# Side-chain replacements in a minibinder against an actinomycete protein

The starting design was a 72-residue minibinder that laid its β-sheet against the target, a pyridoxamine 5'-phosphate oxidase N-terminal domain-containing protein from Actinomycetes. All structures and binding outcomes here are predictions, with no measurements behind them.

Target sequence: MPTTQPTGPLATLHARPELDPRYSDPAAEPTPWEAAARRLAGAEVAWIVTVRPDGRPHATPMVPVVGADAAYFHTGATEVKHANLHANPRVLVLAGDTAWESGLDVVLEGVATPVTDQAVLEQVAGLYRARWDGRWRLDARDGTLSDDGIVSVVFEVRPDRSYAYAKGDPFGQTRFRF

Starting binder: MEVDFDGVDEKDRDKARKFAEDLAEEARKDGYDLSRAVAFAKYNPETDSVEVTVIAYDGNVGFFFKATLSLR

Folding the sequences together gives this model.
Amino acid sequence: MPTTQPTGPLATLHARPELDPRYSDPAAEPTPWEAAARRLAGAEVAWIVTVRPDGRPHATPMVPVVGADAAYFHTGATEVKHANLHANPRVLVLAGDTAWESGLDVVLEGVATPVTDQAVLEQVAGLYRARWDGRWRLDARDGTLSDDGIVSVVFEVRPDRSYAYAKGDPFGQTRFRF
Amino acid sequence: MEVDFDGVDEKDRDKARKFAEDLAEEARKDGYDLSRAVAFAKYNPETDSVEVTVIAYDGNVGFFFKATLSLR
Repeated sequence: MPTTQPTGPLATLHARPELDPRYSDPAAEPTPWEAAARRLAGAEVAWIVTVRPDGRPHATPMVPVVGADAAYFHTGATEVKHANLHANPRVLVLAGDTAWESGLDVVLEGVATPVTDQAVLEQVAGLYRARWDGRWRLDARDGTLSDDGIVSVVFEVRPDRSYAYAKGDPFGQTRFRF
Repeated sequence: MEVDFDGVDEKDRDKARKFAEDLAEEARKDGYDLSRAVAFAKYNPETDSVEVTVIAYDGNVGFFFKATLSLR
């Protein structure tokens, strides 16, 4: 059996971390992209932010799954975020806490693209099943995911920008460009 | 371990599953949690091979172990 190095969450993205000295303790170091990606991938809940047709933001909690090269979520065709993404594919995906003395908050910024390819949908379904110990089983077919007859559309987010907010001492803000 | 097959002929699935289990065992030796691992096995007709990906966990974070099984 050949030995191989594993690929981490979002690790195929080539990130350039940059600490913002205006919003960072002088002692702060840039957050490595690997740390930011793992923070998001390990979150039980993340928030997705979309834009309504009238420009008002819309935010909902969701359960993320994260592949080697993109973040994924799914939504029903009648949900507000589905309609919003049809008109404006710009999205944020964020994970963080309300604590201010500790933690790492992460925001992905990008464009959400629908996924209809069967092989990709099966991989996304497998990520949900694996992440939740087999308790969340989704069927991939006909360009969608299905859970007991309830159909949802999968979106892929490949970030073009990300931010990490290290809280505590030292505190720091890091920007990632892809 | 559950293996999702994509384009892998029935006659090759036992071999591909064993290959995935061996890859998973290497991940376990490196300290990853295999209790909820999953695997994907995709046939590549251009090279007559199966690309295998095992997802194993460090806490709640999934890592992707990839290797290729030649069917030649």

The binder's first three strands faced the target's helix around Gln123 to Arg131. Its fourth ran along the target's N-terminal loop, from Thr4 to Pro9, and also reached Arg38, Gly67 and Ala68. Each mutant was compared with its parent, the best design up to that point.

## F64T

Binder Phe64, on strand 4, shared a backbone hydrogen bond with target Thr7 and touched Thr7, Gly8, Gly67, Ala68 and Leu127. F64T left the predicted hold looser than the parent's. The complex could not be modelled reliably, but threonine was probably too small to stand in for the ring.

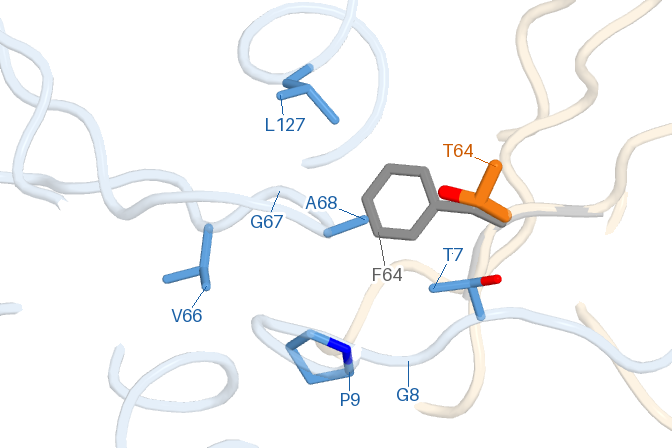
F64T, with the old side chain gray, the new one orange, and target residues including Thr7, Gly67 and Leu127 blue. The close-ups each come from a single predicted structure, whose polar contacts are dashed; the text counts only contacts that most of the models share.

## G62P

Gly62, on the same strand, only grazed target Pro9. With G62P included, the binder was expected to outbind the parent, and the replacement was kept. Proline reached target Leu127, and may have helped by filling space while stiffening the backbone.

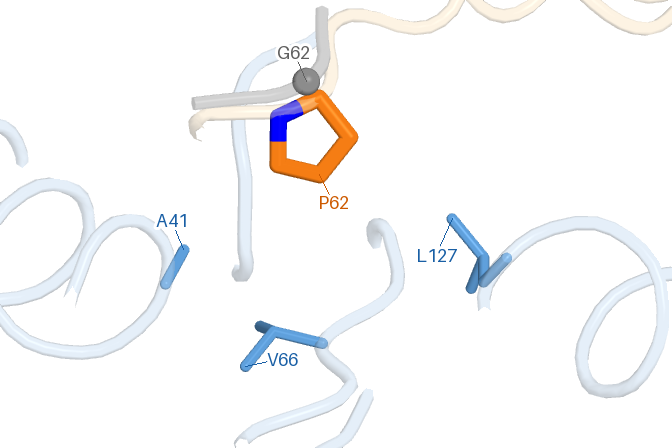
G62P with target Ala41, Val66 and Leu127.

## P62V

Valine then replaced the proline resting on target Leu127. Versus the parent, P62V was predicted to be the weaker binder. No dependable pose emerged, though the result suggests that proline's shape mattered beyond its hydrophobicity.

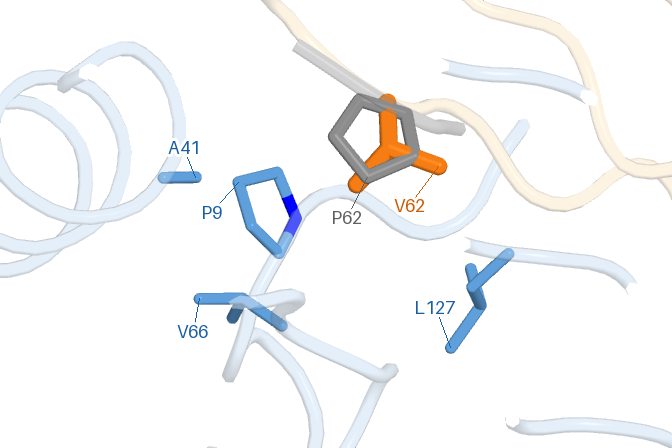
P62V with target Pro9, Ala41, Val66 and Leu127.

## F65I

Binder Phe65, on strand 4, lay against target Pro6. F65I loosened the modelled grip. Isoleucine still touched Pro6, but probably matched the proline ring less well than a flat aromatic face did.

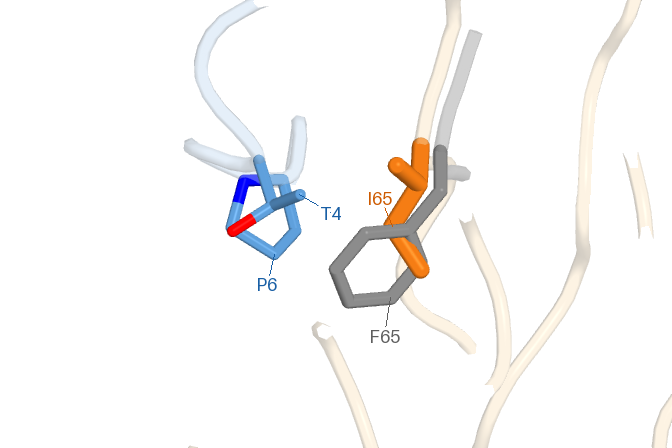
F65I with target Thr4 and Pro6.

## F64Y

This replacement added a hydroxyl to binder Phe64, which sat among target Thr7, Gly67, Ala68 and Leu127. Carrying F64Y, the binder was predicted to underperform the parent. Tyrosine kept those contacts and hydrogen-bonded to the backbone of target Val66, which perhaps failed to repay the cost of taking the hydroxyl out of water.

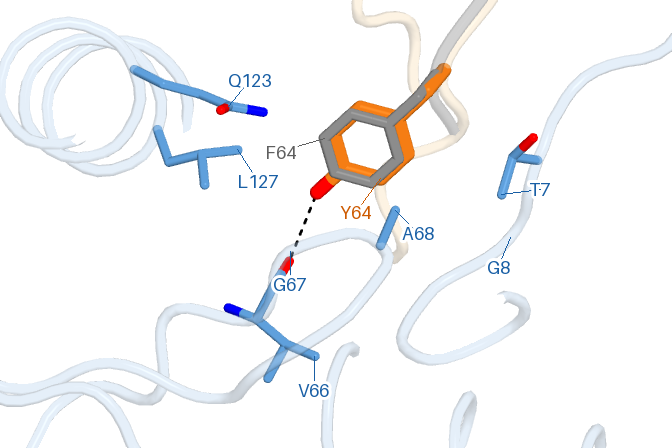
F64Y with target Thr7, Val66, Gly67, Ala68 and Leu127.

## D4I

Binder Asp4, on strand 1, originally formed a salt bridge with target Arg129, but in the parent it lay near target Glu122. The D4I mutant was computed to be the stronger binder and became the parent. Isoleucine nestled against target Glu122 and Gln123, plausibly trading repulsion between acids for packing along their side-chain carbons.

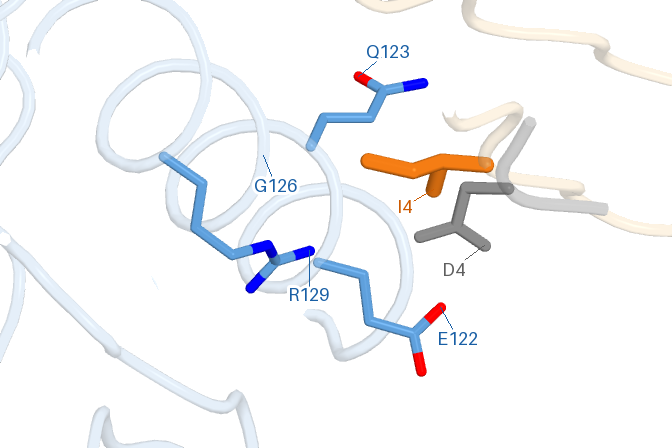
D4I with target Glu122, Gln123, Gly126 and Arg129.

## D6L

Further along strand 1, Asp6 now touched target Ala119. D6L weakened the predicted hold. Leucine reached both Ala119 and Glu122, but binder Val38, Phe40 and Tyr57 each lost some contact with that helix, so the sheet may have shifted.

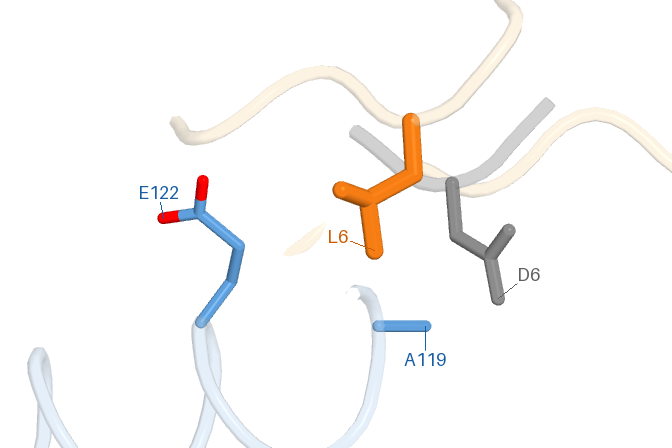
D6L with target Ala119 and Glu122.

## T47D

Thr47, in a binder loop, had no lasting contact with the target. With T47D, the binder was expected to track the parent closely. Aspartate found no partner either, which likely explains the tie, and the parent stayed.

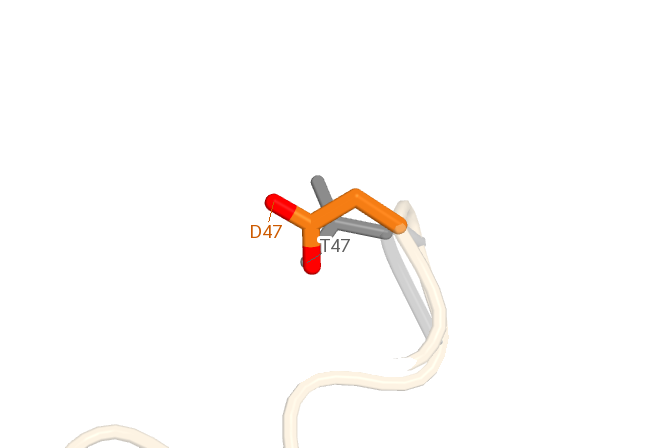
T47D, with no target residue near enough to draw.

## L23I

Leu23, in the binder's first helix, also lacked a steady target partner. The L23I mutant was predicted to bind about as well as the parent and was not kept. Isoleucine touched target Met1, a chain end probably too mobile to contribute much.

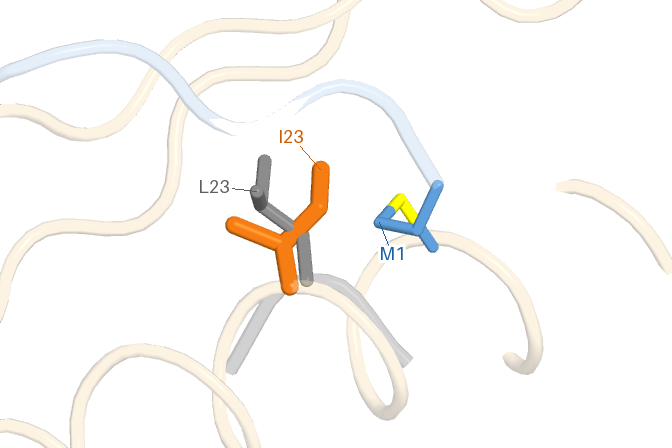
L23I with target Met1.

## F5L

Binder Phe5, on strand 1, just brushed target Glu122. F5L left the computed hold looser. Leucine made no persistent target contact, and neighboring contacts rearranged. So faint an original touch hardly explains the result; the ring may have supported the binder's own fold.

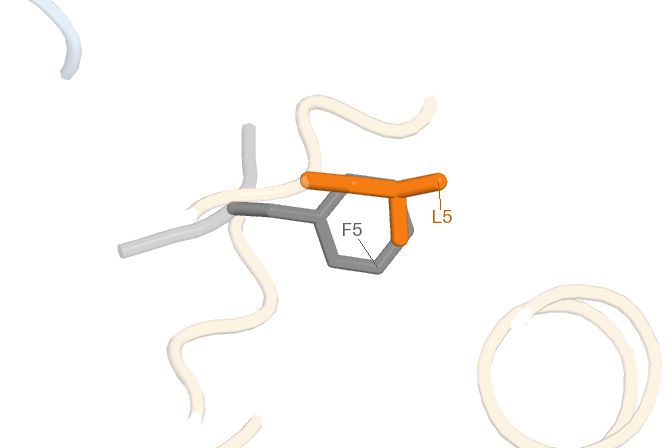
F5L, with no target residue close enough to show.

## I4L

Leucine replaced binder Ile4, which leaned on target Glu122 and Gln123. With I4L present, the binder was expected to fall short of the parent. Leucine only skimmed those residues, Gly126 and Arg129, suggesting that isoleucine's branch near the backbone gave a closer fit.

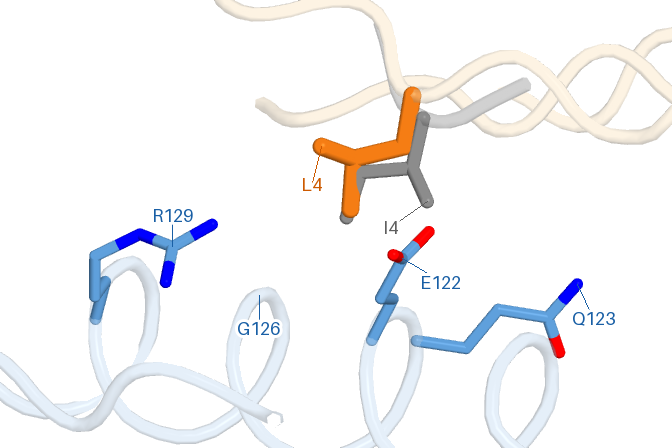
I4L with target Glu122, Gln123, Gly126 and Arg129.

## V61S

Binder Val61, on strand 4, rested against target Pro9 and Arg38. Versus the parent, V61S was predicted to be a far weaker binder. Serine kept Arg38 but lost Pro9, probably removing important nonpolar packing. A new salt bridge from binder Asp58 to target Arg38 apparently could not compensate.

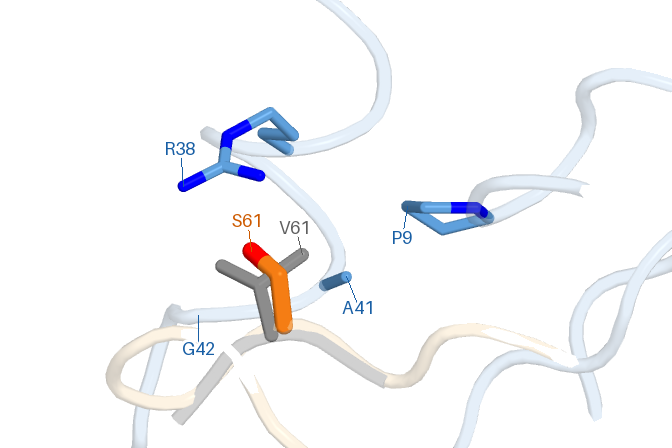
V61S with target Pro9, Arg38, Ala41 and Gly42.

## I4F

This mutant put a ring where binder Ile4 met target Glu122 and Gln123. I4F left the modelled hold much looser. Phenylalanine settled further along the target helix, on Gly126 and Arg129, while binder Phe40 lost target Leu127 and binder Asn60 lost its hydrogen bond to target Arg131. The extra bulk may have unseated the sheet.

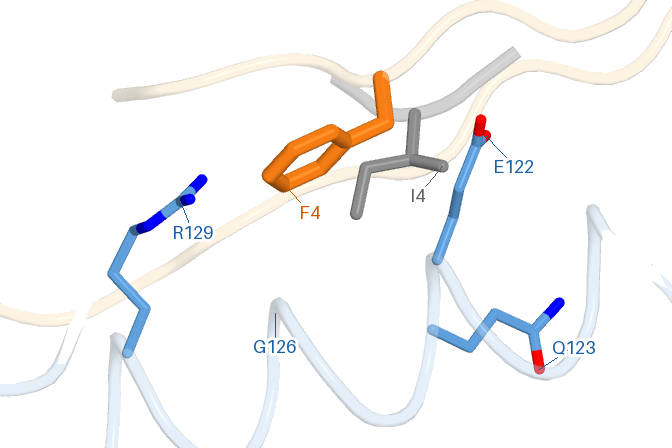
I4F with target Glu122, Gln123, Gly126 and Arg129.

## I4M

Next, flexible methionine replaced the isoleucine beside target Glu122 and Gln123. With I4M, the binder was predicted to trail the parent. Methionine lay on target Gly126 instead, and binder Phe40 and Asn60 suffered the same losses as with I4F. Shape seemed to count for more than hydrophobicity alone.

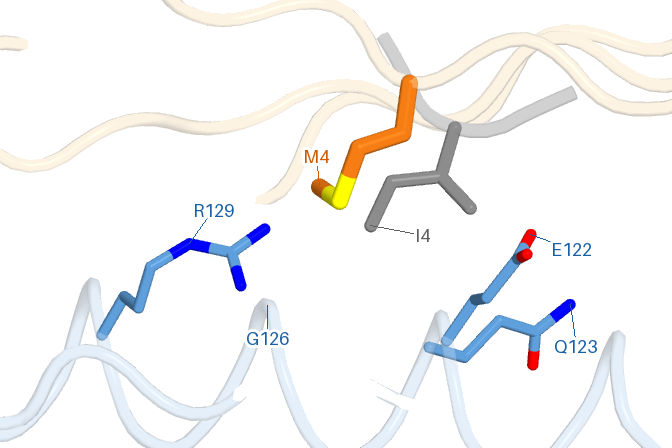
I4M with target Glu122, Gln123, Gly126 and Arg129.

## Y57G

Binder Tyr57, on strand 3, covered target Ala130 and Arg131. The Y57G mutant was computed to bind far more weakly than the parent. Glycine held neither contact, probably leaving the end of the helix uncovered and making the strand less stable.

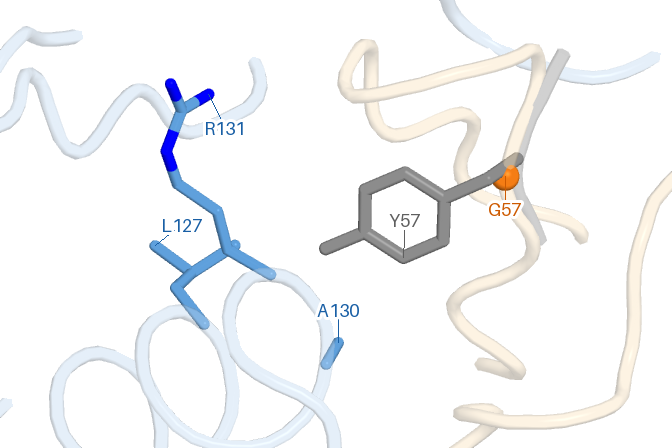
Y57G with target Leu127, Ala130 and Arg131.

## I55V

Binder Ile55, also on strand 3, touched target Leu127. I55V tightened the predicted hold and was kept. Valine, one carbon smaller, still met Leu127. The contacts do not explain the gain, though relief of crowding is possible.

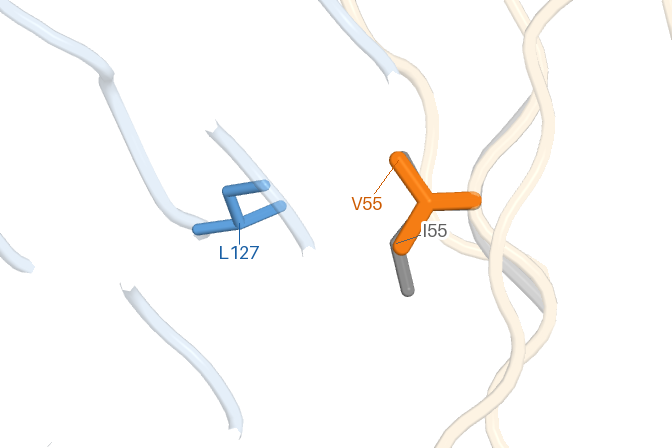
I55V with target Leu127.

## The final design and what the predictions favor

The best design combined G62P, D4I and I55V. It was predicted to bind far better than the start, with a confidently modelled interface.

Final binder: MEVIFDGVDEKDRDKARKFAEDLAEEARKDGYDLSRAVAFAKYNPETDSVEVTVVAYDGNVPFFFKATLSLR

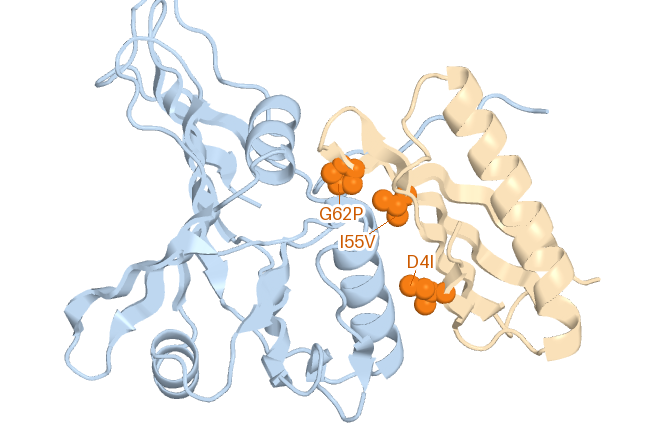
The final complex, with the target pale blue, the binder pale orange, and side chains that differ from the start as orange spheres.

The predictions favor a largely nonpolar sheet spanning the target's N-terminal loop and the helix around Leu127. On binder strand 4, that means valine at 61 against target Pro9 and Arg38, proline at 62, and phenylalanines at 64, by target Thr7, Gly67 and Ala68, and at 65, on target Pro6.

Facing the helix, they favor compact, β-branched side chains at binder positions 4 and 55, against target Glu122 and Leu127 respectively, and a large one such as tyrosine at 57, over target Ala130 and Arg131. Binder Glu2, Arg36, Val38, Phe40, Asn60 and Phe63 also made contacts but were never varied.

The predictions argue most strongly against serine at binder position 61, glycine at 57 and phenylalanine at 4. They also disfavor aspartate, leucine or methionine at 4, leucine at 5 or 6, losing the ring at 64 or 65, and adding a hydroxyl at 64, even though it gained a hydrogen bond.